Biochemist: We have a 76-residue minibinder and its target, a bacterial DUF3846 domain-containing protein.

Target: MRVLVVEPERRPEVREIDDSLKVMQEIVGGLIQPIYPFDDPVALVCNDEGKLMNLPANRGLRDKDGQFYDIVSGTFFLCGAPADSDHFTSLTPEQIEQYQERFCTPEMFWGMDGRIVCLPLEVD

Starting design: SWRRLRALFDFKREFRRLLFRYFVLGLDRDEYEREFDEIRRAFIAYFGLEYYRRFLRHVDKYRRYYILFARRFRGI

Computed backbone of the complex, before any changes:
Amino acid sequence: MRVLVVEPERRPEVREIDDSLKVMQEIVGGLIQPIYPFDDPVALVCNDEGKLMNLPANRGLRDKDGQFYDIVSGTFFLCGAPADSDHFTSLTPEQIEQYQERFCTPEMFWGMDGRIVCLPLEVD
Amino acid sequence: SWRRLRALFDFKREFRRLLFRYFVLGLDRDEYEREFDEIRRAFIAYFGLEYYRRFLRHVDKYRRYYILFARRFRGI
Repeated sequence: MRVLVVEPERRPEVREIDDSLKVMQEIVGGLIQPIYPFDDPVALVCNDEGKLMNLPANRGLRDKDGQFYDIVSGTFFLCGAPADSDHFTSLTPEQIEQYQERFCTPEMFWGMDGRIVCLPLEVD
Repeated sequence: SWRRLRALFDFKREFRRLLFRYFVLGLDRDEYEREFDEIRRAFIAYFGLEYYRRFLRHVDKYRRYYILFARRFRGI
């Protein structure tokens, strides 16, 4: 199964993985939590307890107006999630290109004066 | 069915979005309560009250997560 793995402070990586629960849990570092933040049939699979475990803030999720509505904690991966399937699937080449571009720039988050600051991590 | 599963994920997303906006971004309490009640009413209309009562365990879990997340940034 071809997926896109997104680690904190790193660019996305295309990876071929076994479609087993064990492998998925190893990638995220615990119990998996699929969420569906996209209009496309793509799942974001993260650690269900990532915020409780204080895993590093990874990427922000933004609405159509560009406003944050969540911050994903820890490593996550993207996979296909067609509506007519009860299994995750590979990403298509088009989806890989789209989501590599969307998540290509790592984001850093920290508190400053009681606010959350988000800055892109620029790498030449 | 797919539609029911998709609706469940959409409601989870709406509750998570609201909790993030309230606890992390500081959304006004009156607006939070209005939006929460709107999502709750829509959920109950779709799935029924009994299912909503079981679902509240997920909402309570999400609330705890966003409170803990926000606290870590306020303490820095």

How does the binder sit?

Structural biologist: It uses helices 1 and 3. On helix 1, Phe20 lies against target residues Phe68 to Ile71. Helix 3 runs past target Asp48, Lys51 and Leu52 toward the strand residues Phe109, Trp110 and Ile116. These structures are modeled, so every binding effect is a prediction rather than a measurement.

Biochemist: Binder Arg6, on helix 1, has no stable target contact. Tell me if R6K compromises binding.

Structural biologist: No, predicted binding is intact. Lysine finds no lasting partner either, and the starting sequence remains the working design.

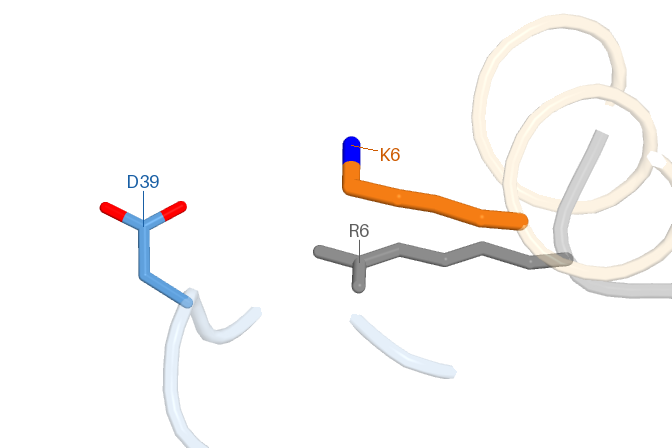
R6K near target Asp39, with the old side chain gray, the new one orange and target residues blue. The close-ups each come from a single predicted structure, whose polar contacts are dashed; the text follows the consensus of the predictions, so the two can differ.

Biochemist: On helix 3, Phe69 touches target Lys51 and Ile71, while Phe73 meets target Phe109 to Gly111 and Ile116. Does F69W with F73Y damage the interface?

Structural biologist: Yes, binding likely suffers. The model cannot place this variant reliably, so crowding by the larger side chains is only a guess.

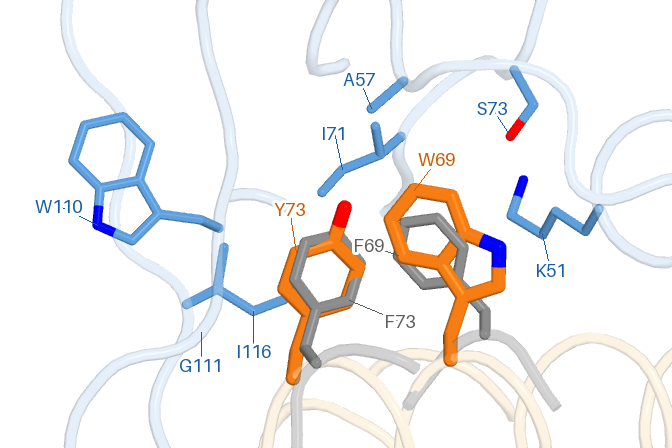
F69W and F73Y with target Lys51, Ile71, Trp110 and Ile116.

Biochemist: Helix 3's Lys61 forms a salt bridge with target Asp48. Does K61Q with F73Y bind less or more avidly than the working design?

Structural biologist: Far less avidly, by prediction, with no dependable pose. Both variants with Tyr73 lose, perhaps because its hydroxyl suits that nonpolar patch poorly, but neither isolates it.

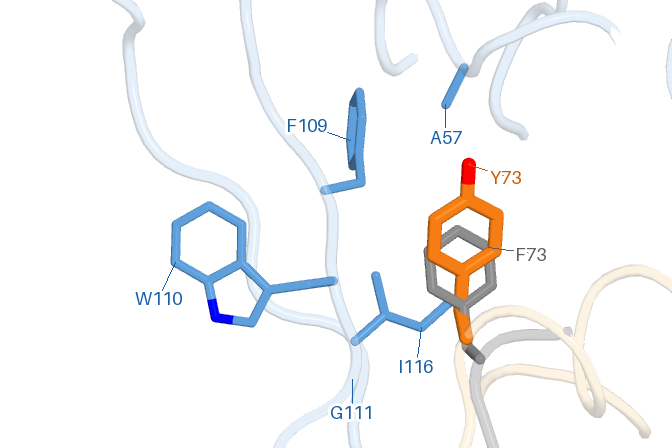
F73Y with target Phe109, Trp110, Gly111 and Ile116.

Biochemist: Does F69M alone, replacing the ring against target Lys51 and Ile71, compromise binding?

Structural biologist: Yes, predicted binding weakens. The pose is uncertain, but flexible methionine may cover those side chains less well than a flat phenyl ring.

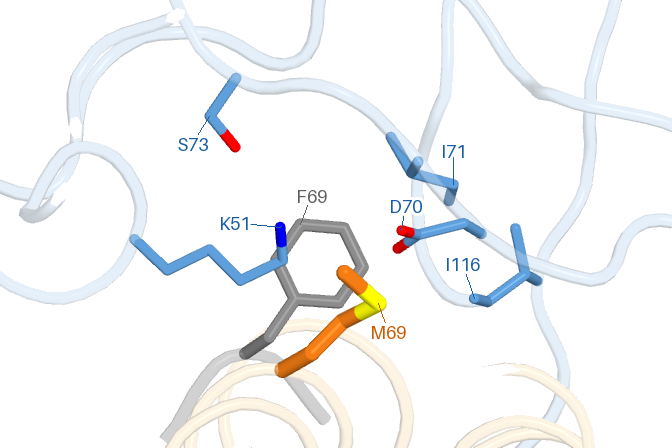
F69M with target Lys51, Asp70 and Ile71.

Biochemist: Binder Phe20 spans target Phe68, Tyr69, Asp70 and Ile71. Would F20V damage the interface?

Structural biologist: Yes, binding is expected to suffer. No trustworthy pose emerges; valine is plausibly too short to span that stretch.

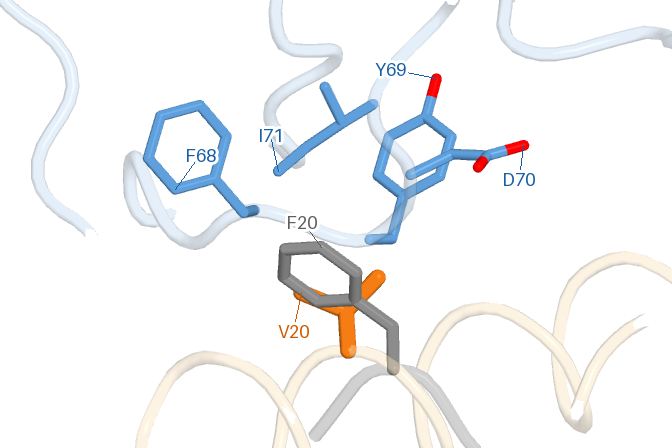
F20V with target Phe68, Tyr69, Asp70 and Ile71.

Biochemist: Binder Phe73 sits on the target's Trp110 patch, while neighboring Arg74 has no steady partner. Does F73L with R74L bind less or more avidly?

Structural biologist: Far more avidly in the prediction, and this becomes the working design. Leu73 rests on target Phe109, Trp110 and Ile116 and makes a backbone-to-backbone hydrogen bond with Gly111. Leu74 reaches target Gly114, Arg115 and Ile116. The smaller Leu73 may let the backbones meet while Leu74 extends the packing, but their contributions aren't separated.

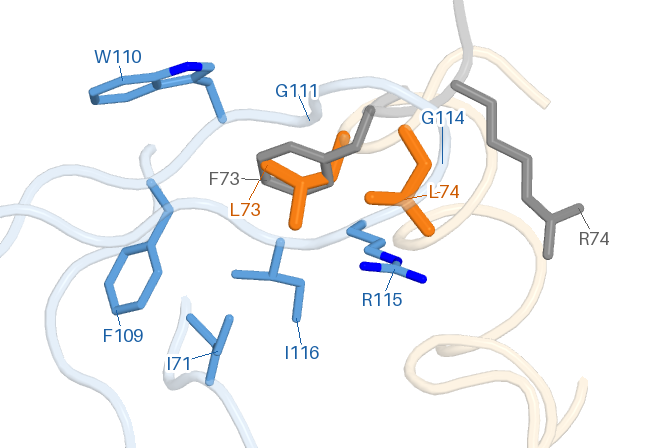
F73L and R74L with target Phe109 to Gly111 and Gly114 to Ile116.

Biochemist: On helix 1, Arg6 now grazes target Ala83, and Phe9 leans on target Tyr36. Tell me if R6F with F9L compromises binding.

Structural biologist: Yes, computed binding declines. Both new residues keep the same partners, so the contacts don't explain the loss.

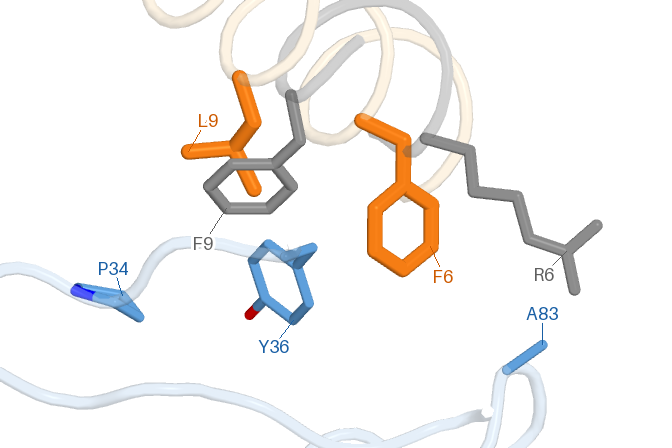
R6F and F9L with target Pro34, Tyr36 and Ala83.

Biochemist: Helix 1's Arg16 hydrogen-bonds to target Gln33, and binder Phe69 still covers target Lys51 and Ile71. Would R16F with F69Q damage the interface?

Structural biologist: Yes, predicted binding suffers badly, and no pose is reliable. Losing a hydrogen-bond donor and putting an amide against nonpolar atoms could both contribute.

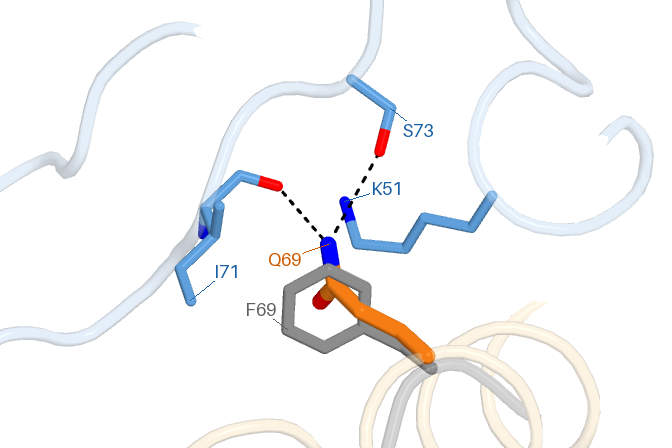
F69Q with target Lys51, Ile71 and Ser73.

Biochemist: Arg13, on helix 1, hydrogen-bonds to the backbone of target Tyr36. Does R13F bind less or more avidly?

Structural biologist: More avidly, as modeled, so it joins the working design. Phe13 settles against target Ile35, Pro37 and Tyr69, and burying that surface probably outweighs the lost hydrogen bond. Binder Arg16 also gains a salt bridge to target Asp48 while nearing the like-charged Lys51, and binder Leu73 loses target Ile116.

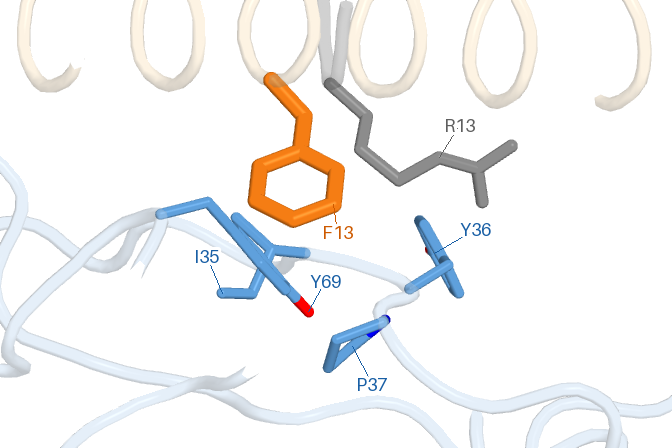
R13F with target Ile35, Tyr36, Pro37 and Tyr69.

Biochemist: Helix 3's Tyr62 only brushes target Gln33 and Asp48, whereas binder Phe20 covers target Phe68 to Ile71. Does F20N with Y62I compromise binding?

Structural biologist: Yes, severely in the prediction, leaving no credible pose. Given F20V, I suspect the lost Phe20 ring, though Y62I may contribute.

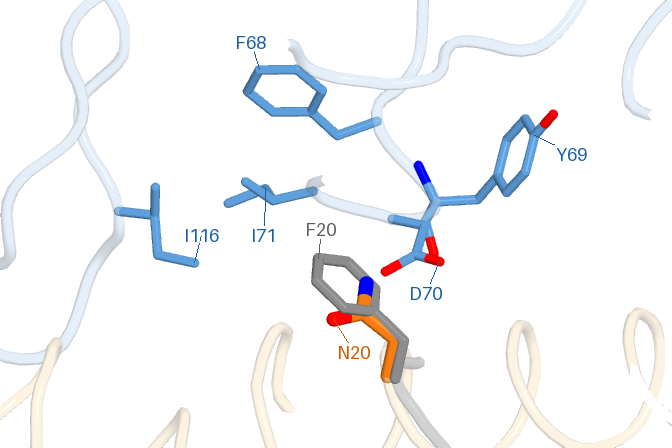
F20N with target Phe68 to Ile71 and Ile116.

Biochemist: Helix 1's Asp10 skims target Tyr36, and binder Leu73 engages target Phe109 to Gly111. Would D10V with L73M damage the interface?

Structural biologist: No, predicted binding holds, and the working design stays. Val10 nestles against target Tyr36, while Met73 keeps leucine's packing and backbone hydrogen bond, suggesting that either side chain fits.

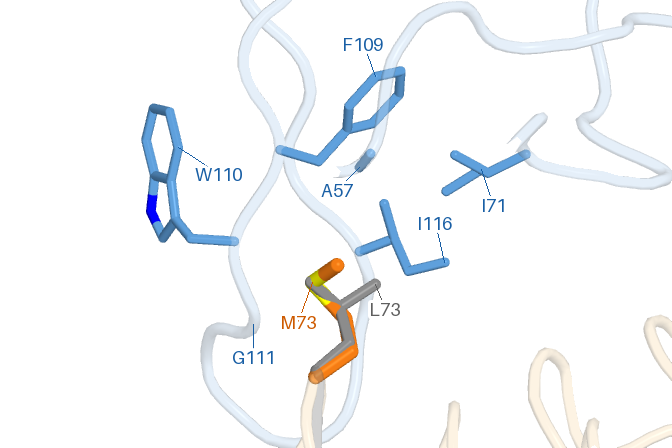
L73M with target Phe109, Trp110 and Gly111.

Biochemist: Binder Arg17 and Phe20, a helical turn apart, both touch target Tyr69. Does R17W with F20L bind less or more avidly?

Structural biologist: Much less avidly, by prediction, and its placement is unresolved. Hydrophobicity alone may not replace the Phe20 ring, but bulky Trp17 could also interfere.

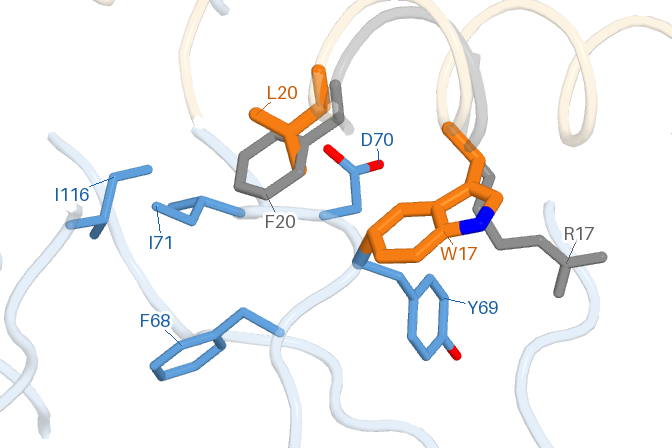
R17W and F20L with target Phe68 to Ile71.

Biochemist: Helix 1's Val24 contacts target Ile116, and binder Tyr62 still brushes target Gln33 and Asp48. Tell me if V24A with Y62F compromises binding.

Structural biologist: Yes, modeled binding drops. Ala24 hardly reaches target Ile116, although binder Leu73 regains it, and Phe62 has no steady contact. Thinner packing or the missing hydroxyl could be responsible.

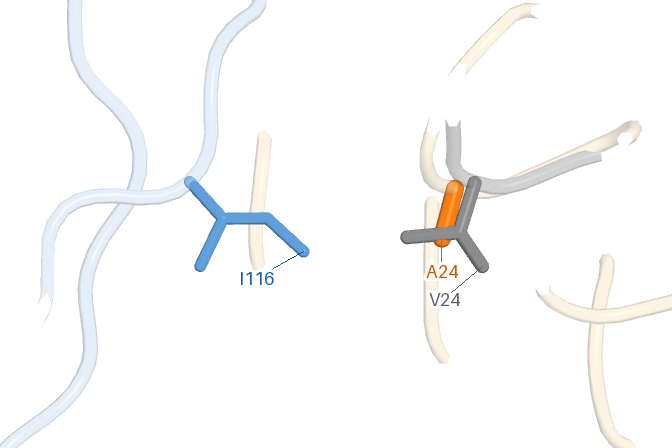
V24A with target Ile116.

Biochemist: Binder Phe20 and Phe69 both lie against target Ile71. Would F20N with F69M damage the interface?

Structural biologist: Yes, binding is expected to suffer greatly. There is no secure pose to inspect, but replacing either ring alone also loses, suggesting that both are anchors.

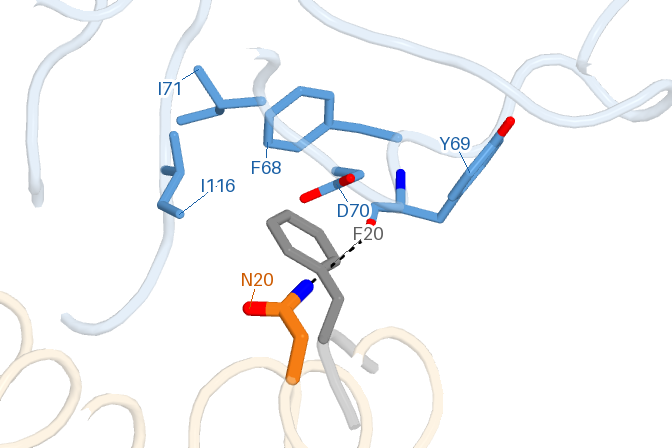
F20N with target Phe68, Tyr69, Asp70 and Ile71.

Biochemist: Helix 1's Leu25 grazes target Phe68 and Ile116, and binder Lys61 pairs with target Asp48. Does L25A with K61T bind less or more avidly?

Structural biologist: About equally, as computed, so neither substitution is kept. Ala25 just reaches target Phe68, Thr61 has no stable partner, and binder Arg21 picks up target Tyr69. The salt bridge appears dispensable here.

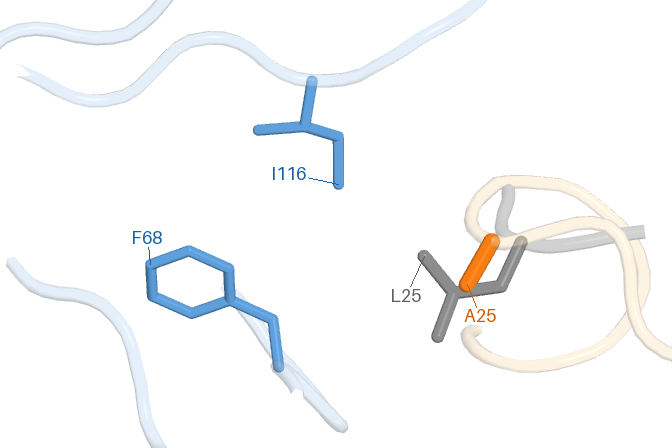
L25A with target Phe68 and Ile116.

Biochemist: Binder Phe13 covers target Ile35, Pro37 and Tyr69. Helix 3's Tyr66 lies on target Lys51 and Asp70, hydrogen-bonding to the latter. Does F13Y with Y66I compromise binding?

Structural biologist: Yes, predicted binding is weaker. Tyr13 trades target Pro37 for a hydrogen bond to Asp70, while Ile66 retains only target Lys51. Binder Lys12 replaces Lys61 in pairing with target Asp48. Losing Tyr66's ring and hydroxyl may outweigh the gains, though neither substitution is isolated.

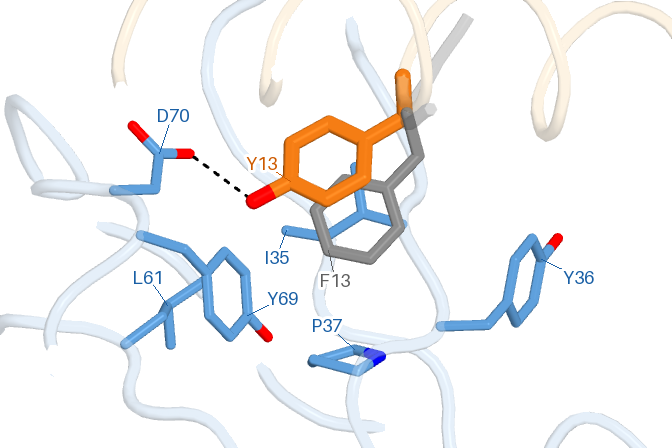
F13Y with target Ile35, Pro37, Tyr69 and Asp70.

Biochemist: Binder Arg16 pairs with target Asp48 near Lys51, and helix 3's Tyr65 rests on target Glu49, Lys51 and Leu52. Would R16Q with Y65Q damage the interface?

Structural biologist: No, predicted binding benefits, and both enter the working design. Gln16 hydrogen-bonds to target Gln33. Gln65 keeps tyrosine's partners and hydrogen-bonds to the target backbone at Asp48, Gly50, Lys51 and Leu52. Binder Lys61 adds a salt bridge to target Glu49. Satisfying that backbone plausibly helps, but the two substitutions can't be credited separately.

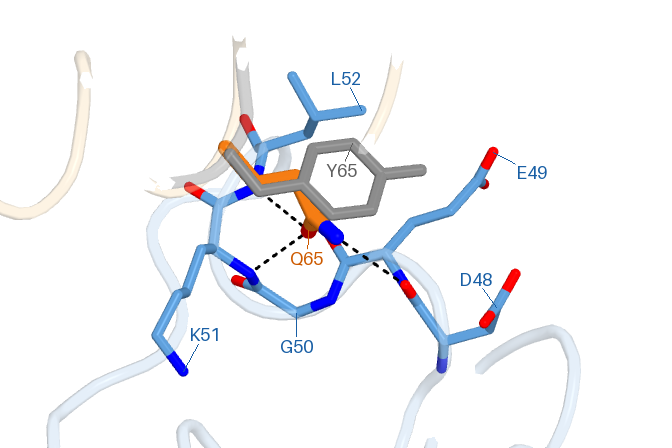
Y65Q with target Asp48 to Leu52.

Biochemist: Binder Gln16 and Tyr62 now hydrogen-bond to target Gln33 and Asp48, respectively. Does Q16K with Y62N bind less or more avidly?

Structural biologist: About equally in the prediction, so the working design stands. Lys16 keeps target Gln33 and adds a salt bridge and backbone hydrogen bond to Asp48, which binder Asn62 scarcely reaches. Gains and losses may cancel.

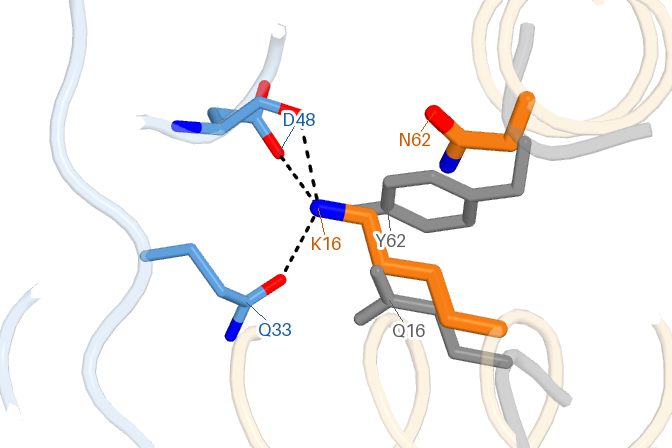
Q16K and Y62N with target Gln33 and Asp48.

Biochemist: Which design is best overall?

Structural biologist: The one carrying R13F, R16Q, Y65Q, F73L and R74L. It is predicted to bind far better than the start, with a confidently modeled interface.

Final design: SWRRLRALFDFKFEFQRLLFRYFVLGLDRDEYEREFDEIRRAFIAYFGLEYYRRFLRHVDKYRRQYILFARRLLGI

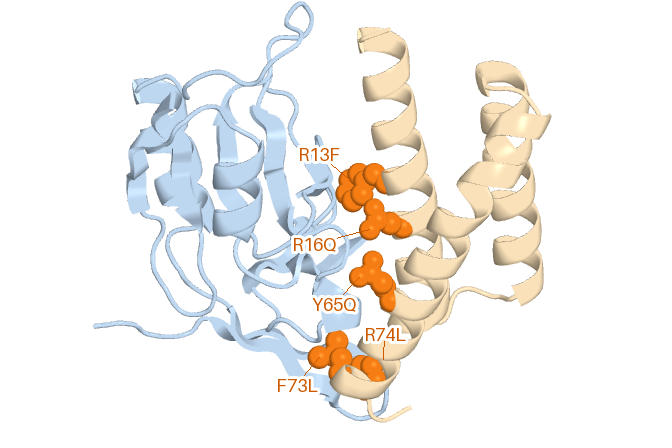
The final complex, with the target pale blue, the binder pale orange and side chains that differ from the start as orange spheres.

Biochemist: What does this target want from a binder?

Structural biologist: The predictions favor phenylalanine at binder positions 20 and 69, around target Ile71, and at 13, against target Ile35 and Tyr69. Single substitutions support each. Paired substitutions favor leucine or methionine at 73, with its backbone meeting target Gly111, and leucine at 74. They also favor glutamines at 65, facing the target backbone from Asp48 to Leu52, and at 16, facing target Gln33, where lysine also seems acceptable. Binder Phe9, Val24 and Tyr66 look worth keeping, on less direct evidence, while positions 10, 25 and 61 appear tolerant.

They argue against shrinking Phe20, giving up the Phe69 ring or making either position polar and, more tentatively, against tyrosine at 73.